# Fitting a minibinder to a DUF1349 domain-containing protein

The starting design was a 66-residue minibinder that laid three β-strands against a sheet of its target, a DUF1349 domain-containing protein from Planctomycetia.

Target sequence: MSKPQRGGEPLELVGGPLGDLAFQWAGDRYHHQWRFAEQRASVSLLSVESDSETLWPLSPPLQQIHRQSFGDGREVIFGVGMAGRGHWSATFTLVPELKCWIVELACRAAVEPQDLVSTYRLQGQWTAAEEGAFRCDRGPSPLCVEAIGPGSTAELQADLLTIRPQQTAATATTQWAFRLRA

Starting design: MIKKVFVIFFETPEGIKTYLFTFYEDGSRAKPVPIESEEEKKYYERIIKEAKEKGIEIEEYYIKLR

Predicted structure:
């Protein structure tokens, strides 16, 4: 059925006003980025990834991804990967009727995770909106990033956005999530 | 040799959709396999059987499609 491969093909979902999401293979995992091409000034979120020796990476280490389209306009990219003693999954869902991307992460490990996080370097003028939410004004409507509560938190320090689960435990599946809304 | 198997179950309005991800010890990976055709189901059964026989972890994730 399938043959083993060493690297992954790049993959892109075009979201129109919701931005384009692109995955590119880099070393041993995918990096990903949202870009909003309608603007001359750059607005983007770029995933911050760790190297292969980092046991608890700065973002879920996505090493295989797959795209699934649905007849109602939803598009999903989902993936899996490993680092150290942990196993991660992620979904990136484009939901046109809600004018957003929903990102859901999960990790399972036999030991207590030292840190579970999604890290993004933001480009553009981003400011705090509400607790756990940040916005970037970019013309007719702002772009907002927010943790999906109550199980997730988000912080912005300078241009680094981090989203984390509120609690972690060994041998349980830990989940966290955020939304990117236009 | 298979190092790890992930199985993802999506709950969708049309039912559960299943995908198989396989990682090998040498760093290579099989292409992700949606489990829909009879050929894909037989392949899935073969991979799951091999993983169980060799004590290879199978991680299952259940995801509701939003």
């Amino acid at each position: 059925m399938s043959k083993p491969q060493r690297g992954g093909e790049p993959l892109e979902l075009v979201g129109g006003p919701l931005g384009d999401l692109a995955f590119q293979w880099a070393g041993d995992r995918y990096h990903h980025q949202w870009r909003f091409a309608e603007q001359r000034a750059s607005v983007s979120l770029l995933s911050v990834e760790s190297d292969s020796e980092t046991l608890w990476p700065l973002s879920p280490p996505l090493q295989q991804i797959h795209r699934q389209s649905f007849g109602d306009g939803r598009e999903v990219i989902f993936g899996v990967g490993m680092a150290g003693r942990g196993h991660w999954s992620a979904t990136f869902t484009l939901v046109p009727e809600l004018k957003c991307w929903i990102v859901e992460l999960a990790c399972r490990a036999a030991v207590e995770p030292q840190d579970l996080v999604s890290t993004y370097r933001l480009q553009g003028q981003w400011t705090a909106a509400e607790e756990g939410a940040f916005r970037c004004d970019r013309g007719p409507s702002p772009l907002c990033v927010e943790a999906i509560g109550p199980g997730s938190t988000a912080e912005l320090q300078a241009d680094l956005l981090t989203i984390r689960p509120q609690q972690t435990a060994a041998t349980a599946t830990t989940q966290w999530a955020f939304r990117l809304r236009a | 040799m298979i190092k790890k198997v992930f199985v993802i179950f999506f709950e969708t309005p049309e039912g559960i959709k299943t995908y198989l991800f396989t990682f090998y010890e040498d760093g290579s990976r099989a292409k992700p396999v949606p489990i829909e055709s009879e050929e894909e189901k037989k392949y899935y059964e073969r991979i799951i059987k091999e993983a169980k026989e060799k004590g290879i972890e199978i991680e299952e994730y259940y995801i509701k499609l939003r």

At the centre, binder Phe6, Ile8, Phe10, Tyr19, Phe21 and Phe23 covered a hydrophobic strip formed by target Val76, Phe78, Val80 and Met82. On one flank, the binder's third strand ran past target His87, Ser89 and Thr91. On the other, a binder loop met the target's N-terminal segment, Gln64 and His66. All structures and outcomes here are model predictions, and experiments might show otherwise.

## Step 1: Arg29→Lys/Tyr61→Phe

Binder Arg29, in the loop, hydrogen-bonded to the backbone of target Gln5, Gly7 and Gln63, while Tyr61, in the third strand, bonded to the backbone of target His87. With lysine and phenylalanine in their places, predicted affinity was essentially unchanged, and the start remained the working design.

The binder shifted, however: Lys29 formed a salt bridge with target Glu104, and Phe61 lay against target Lys3 and His66. These conservative edits preserved the ranking without preserving the contacts.

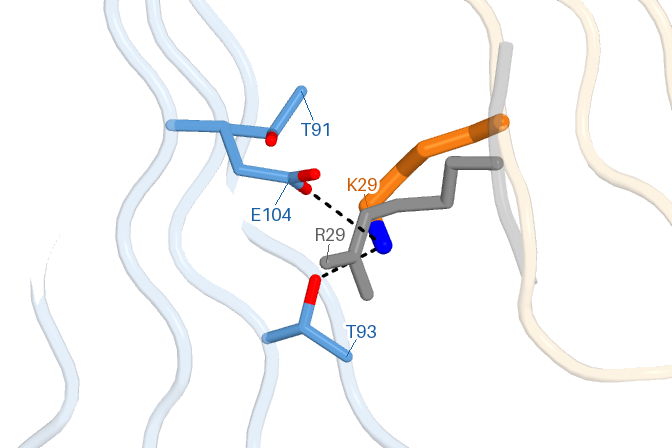
Arg29→Lys in overlay, with the old side chain gray, the new one orange, and target Thr91, Thr93 and Glu104 blue. Each close-up shows one of several predicted models, with close polar atoms joined by dashes; the text follows the consensus of the predictions, so the two can differ.

## Step 2: Lys17→Phe/Phe23→Leu

Both edits lay in the binder's second strand, where Lys17 touched target Phe70 and Phe23 nestled among target Gln63, Gln64, Val80 and Met82. The variant ranked far worse and was dropped.

No reliable placement emerged for it. Leucine may have filled the ring's site poorly, but the two edits were not tested apart.

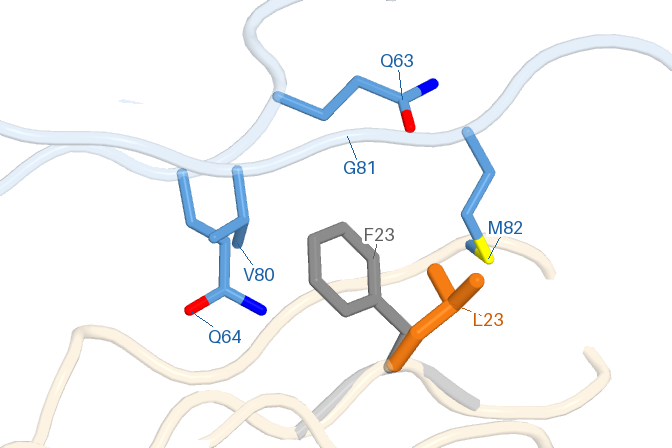
Phe23→Leu laid onto the earlier pose, with target Gln63, Gln64, Val80, Gly81 and Met82.

## Step 3: Arg66→Val

The binder's last residue, Arg66, made a salt bridge with target Glu104, leaned on target Ile102 and bonded through its backbone to target Arg74. Predicted affinity fell with valine, so arginine stayed.

Val66 found no lasting partner, and the backbone bond from binder Thr22 to target Gln64 also disappeared. A short, neutral side chain probably could not tether the terminus in this pose.

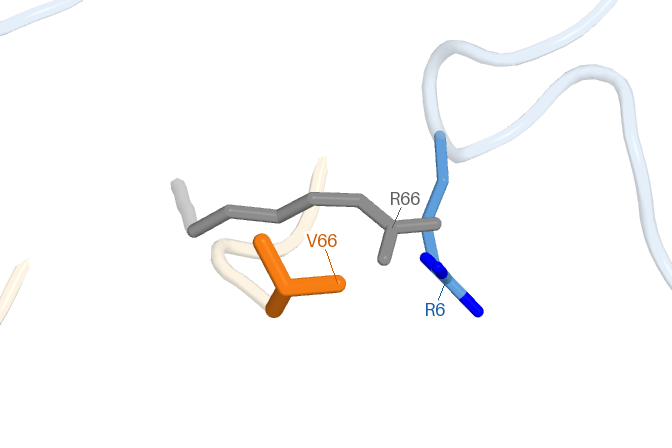
Arg66→Val in overlay, with target Arg6.

## Step 4: Arg66→Trp

Tryptophan next replaced the same arginine beside target Ile102 and Glu104. This variant was about level by the score and was not adopted.

Trp66 also lacked a steady contact, but the binder sat in a different pose. That arrangement may have offset the lost salt bridge, so the tie does not show that tryptophan suited arginine's site.

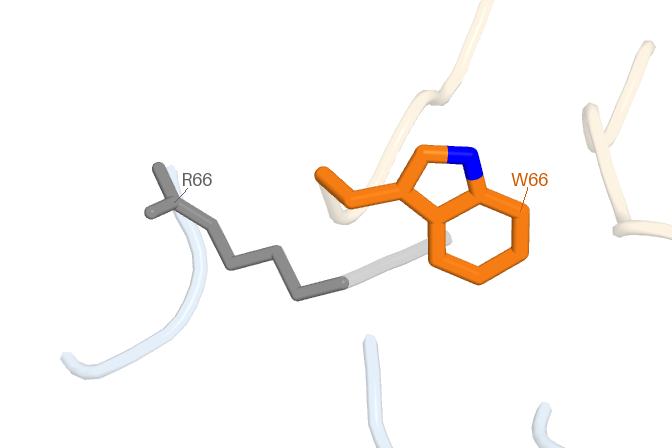
Arg66→Trp in overlay, with no target residue near enough to be drawn.

## Step 5: Phe6→Leu/Glu59→Tyr

In the binder's first strand, Phe6 covered target Val80, Gly81, Met82 and His87. In the third, Glu59 touched target His87 and paired with target Arg108. The double edit was inferior by the score and was set aside.

Its pose was too uncertain for contacts to be assigned. A flat ring often fits well over a strand glycine, so losing Phe6 is a plausible cause, although Tyr59 may have contributed.

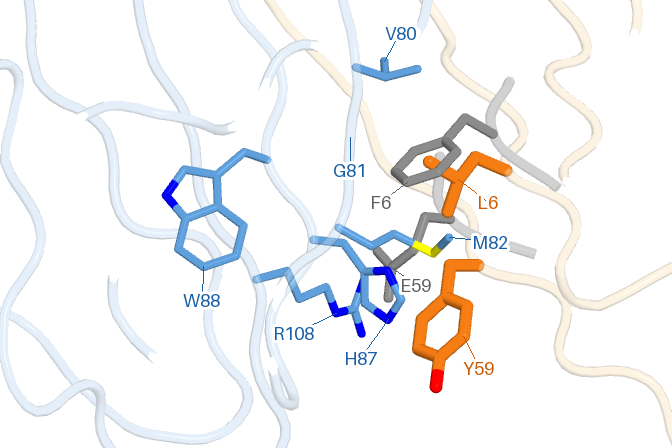
Phe6→Leu/Glu59→Tyr, with target Val80, Gly81, Met82, His87, Trp88 and Arg108.

## Step 6: Glu59→Lys

This edit reversed the charge of binder Glu59, the salt-bridge partner of target Arg108. The ranking hardly moved, and the working design stayed as it was.

The binder took up another pose, in which Lys59 only grazed target Gln68. Repulsion from target Arg108 could have encouraged the move.

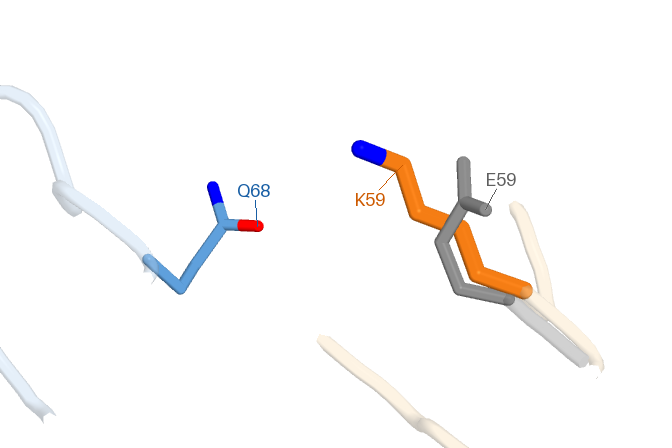
Glu59→Lys in overlay, with target Gln68.

## Step 7: Glu59→Ile

The same glutamate, next to target His87 and Arg108, was exchanged for a branched hydrophobic residue. Predicted affinity rose sharply, and the variant became the working design.

Ile59 rested against target His87 and gave up the salt bridge. Isoleucine favors β-strands and can cover a histidine ring without the cost of stripping water from a charge, which may have been worth more than the ion pair.

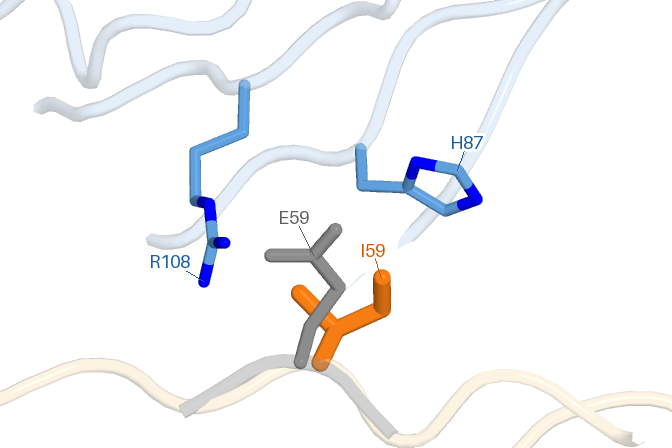
Glu59→Ile, with target His87 and Arg108.

## Step 8: Lys31→Arg/Pro34→Asn

In the working design's loop, Lys31 touched target Ser2 and Gln5, with a backbone hydrogen bond to the serine, and Pro34 lay on target His66. Editing both made the design rank far worse, and neither edit was kept.

Arg31 still reached target Gln5, while Asn34 merely brushed target Gln68. The pose shifted, parting binder Lys17 from target Phe70 and binder Tyr24 from target Pro4. The loop apparently influenced the seating of distant residues, though either edit could have been responsible.

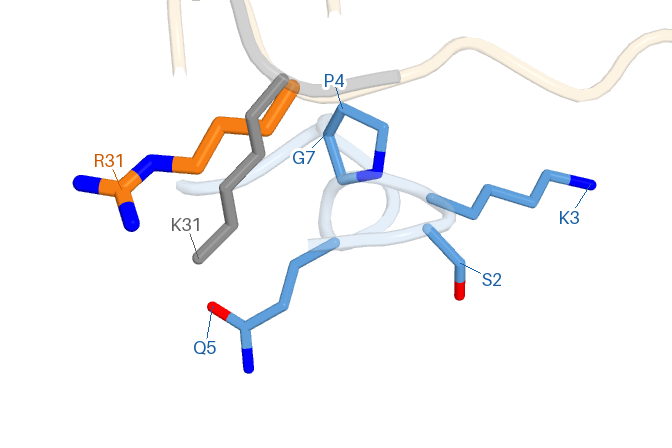
Lys31→Arg, with target Ser2, Lys3, Pro4, Gln5 and Gly7.

## Step 9: Phe23→Trp

Binder Phe23, lodged among target Gln63, Gln64, Val80 and Met82, was given a larger ring system. A large decrease in predicted affinity followed, and phenylalanine was retained.

Trp23 kept those neighbors and added target Gly81, but binder Phe6 lost that glycine and binder Phe10 lost target Thr91. The indole probably crowded a site that was already well filled.

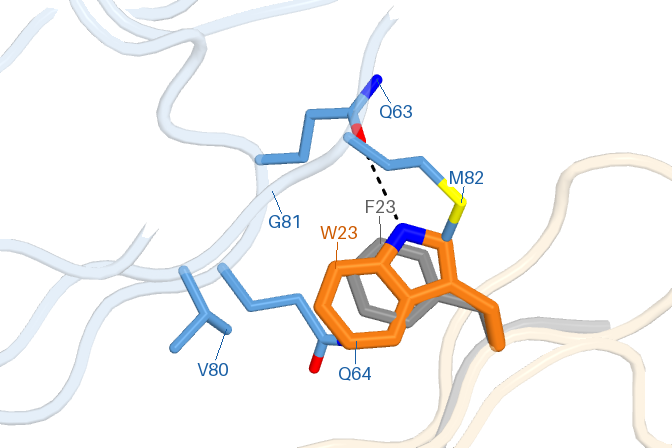
Phe23→Trp, with target Gln63, Gln64, Val80, Gly81 and Met82.

## Step 10: Pro32→Asn/Leu65→Glu

Two nonpolar binder residues became polar: Pro32, which sat against target His66, and Leu65, near the C-terminus, which touched target Phe70 and Arg74. The result was far inferior by the score and was discarded.

In a different pose, Asn32 hydrogen-bonded to target Ser89 and Glu65 had no stable partner. Losing nonpolar contact at either site may have unseated the binder.

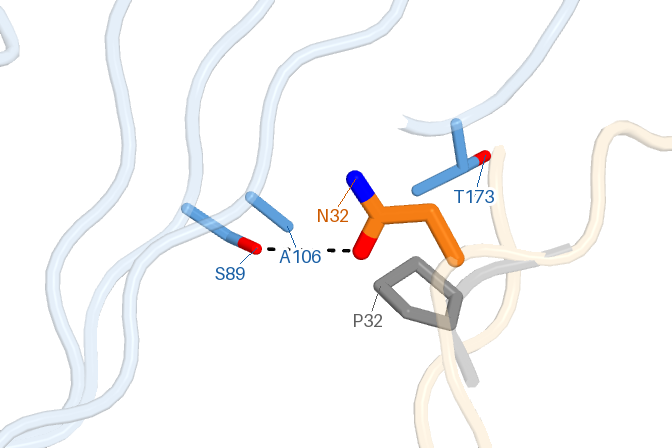
Pro32→Asn in overlay, with target Ser89, Ala106 and Thr173.

## Step 11: Pro34→Ala

Binder Pro34, the other loop proline touching target His66, was changed to alanine. Predicted affinity increased greatly, and Ala34 joined Ile59 in the working design.

Alanine made no persistent contact itself, but binder Pro32 gained one with target Gln64. The contacts alone hardly explain so large an effect; removing the proline ring may have let the loop settle better. Asparagine had also removed it in step 8, but with a polar side chain and a second edit.

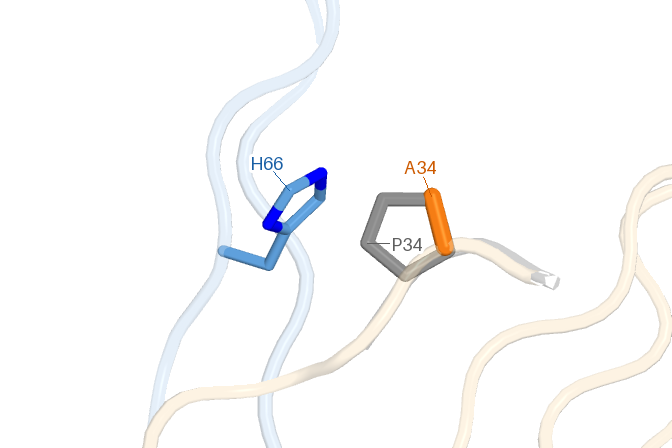
Pro34→Ala, with target His66.

## Step 12: Glu57→Gly/Ile63→Tyr

Binder Glu57, in a loop, only skimmed target His87, while Ile63, in the third strand, touched target Thr91. With glycine and tyrosine the design ranked better, and both edits were carried forward.

Tyr63 hydrogen-bonded to the side chain and backbone of target Ser89 and spread across target Ala90, Thr91 and Glu104. Gly57 had no regular partner, and some peripheral contacts were exchanged. A ring tipped with a hydroxyl seems well suited to this partly polar surface, although its share of the gain was not isolated.

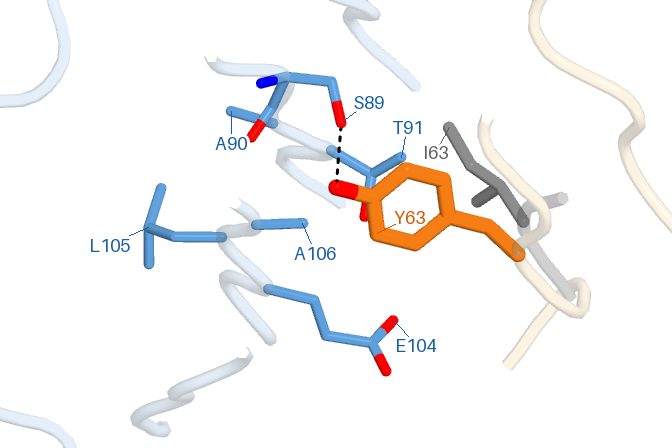
Ile63→Tyr, with target Ser89, Ala90, Thr91, Glu104, Leu105 and Ala106.

## Step 13: Thr22→Ile/Arg29→Asn

Binder Thr22, in the second strand, bonded through its backbone to target Gln64. Binder Arg29 lay against target Trp25 and bonded to the backbone of target Gln5, Arg6, Gly7 and Gln63. Replacing both sent predicted affinity down steeply, and the working design was unchanged.

The binder adopted another pose, with Ile22 disengaged and Asn29 bonded to target Arg74 and Thr93. As in step 1, loss of Arg29 accompanied a move, suggesting that its long, hydrogen-bonding side chain helped set the pose. Both variants carried a second edit, however.

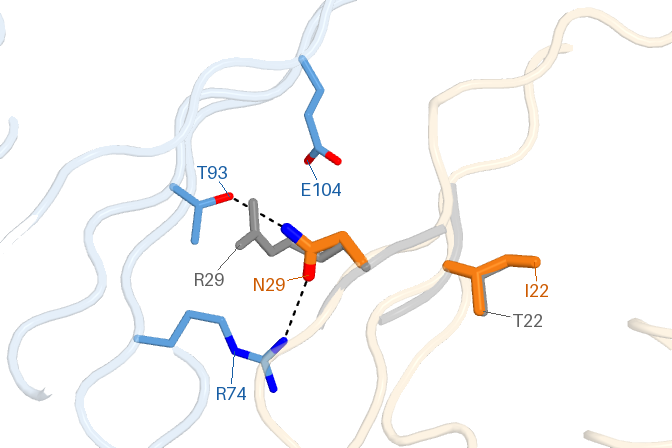
Thr22→Ile/Arg29→Asn in overlay, with target Arg74, Thr93 and Glu104.

## Step 14: Pro32→Val

Binder Pro32, still resting on target His66, was now edited alone, to valine. The variant ranked far worse, so proline stayed.

The pose changed, bringing Val32 against target Ala106, with a backbone bond to target Gln175. Since valine is nonpolar and of similar size, proline's backbone constraint was probably what mattered, a reading consistent with step 10.

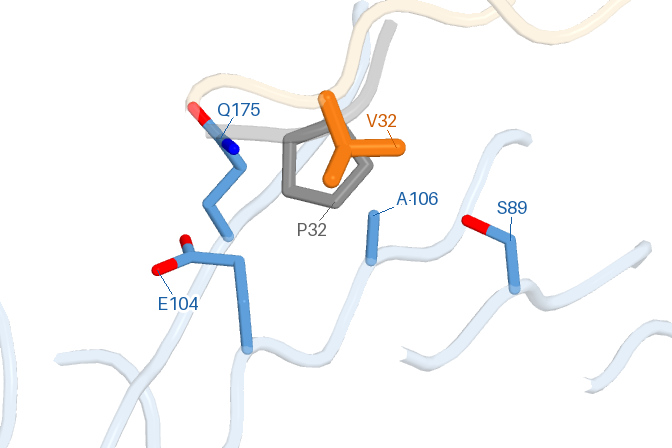
Pro32→Val in overlay, with target Ser89, Glu104, Ala106 and Gln175.

## Step 15: Phe10→Leu

Leucine replaced binder Phe10, a first-strand residue touching target Phe70, Val76 and Phe78. Predicted affinity held about steady, and the edit was not taken up.

Leu10 lost the valine but kept both target rings, so an aliphatic side chain appeared sufficient at this end of the strip.

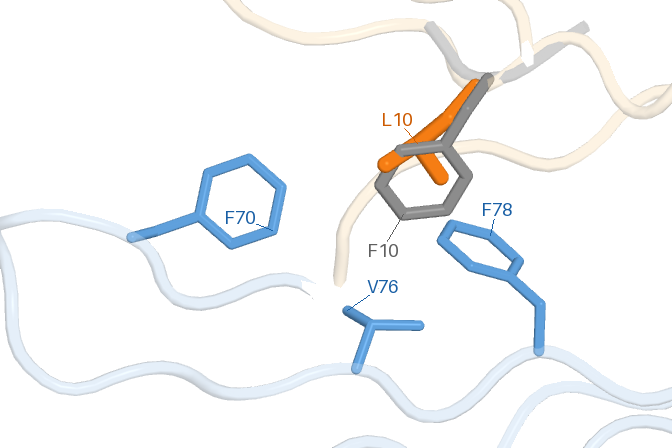
Phe10→Leu, with target Phe70, Val76 and Phe78.

## The final design and what the target wants

The best design came from step 12. It carried Pro34→Ala/Glu57→Gly/Glu59→Ile/Ile63→Tyr, ranked far better than the start, and had a confidently predicted interface.

Final design: MIKKVFVIFFETPEGIKTYLFTFYEDGSRAKPVAIESEEEKKYYERIIKEAKEKGIGIIEYYYKLR

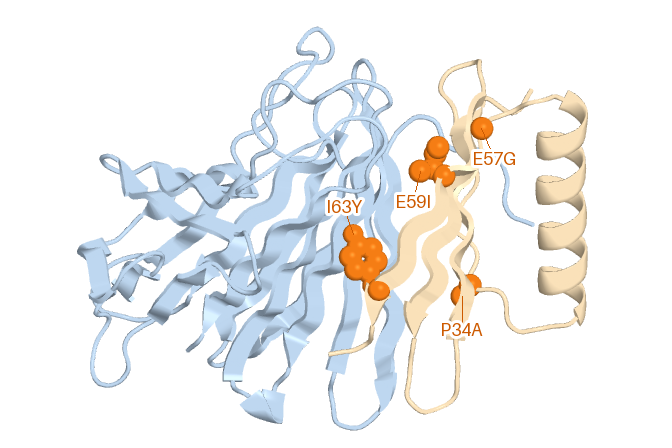
The final complex, with the target pale blue, the binder pale orange, and the side chains that differ from the start as orange spheres.

The predictions favored a largely aromatic binder face, made of Phe6, Ile8, Phe10, Tyr19, Phe21 and Phe23, over the target's hydrophobic strip. Position 23 did best with phenylalanine, whereas position 10 tolerated leucine. In the third strand, they favored isoleucine at 59 against target His87, and tyrosines at 61 and 63 that both covered the sheet and bonded to its backbone, with Tyr63 tested only alongside Gly57. The preferred loop had Arg29 reaching the target backbone, proline at 32 against target His66, and alanine at 34. At the terminus, Leu65 lay on target Phe70 and Arg66 paired with target Glu104.

The predictions disfavored tryptophan at binder position 23 and valine at 32 or 66. Less certainly, because the edits came in pairs, they also argued against leucine at 6 or 23, asparagine at 29, 32 or 34, and glutamate at 65.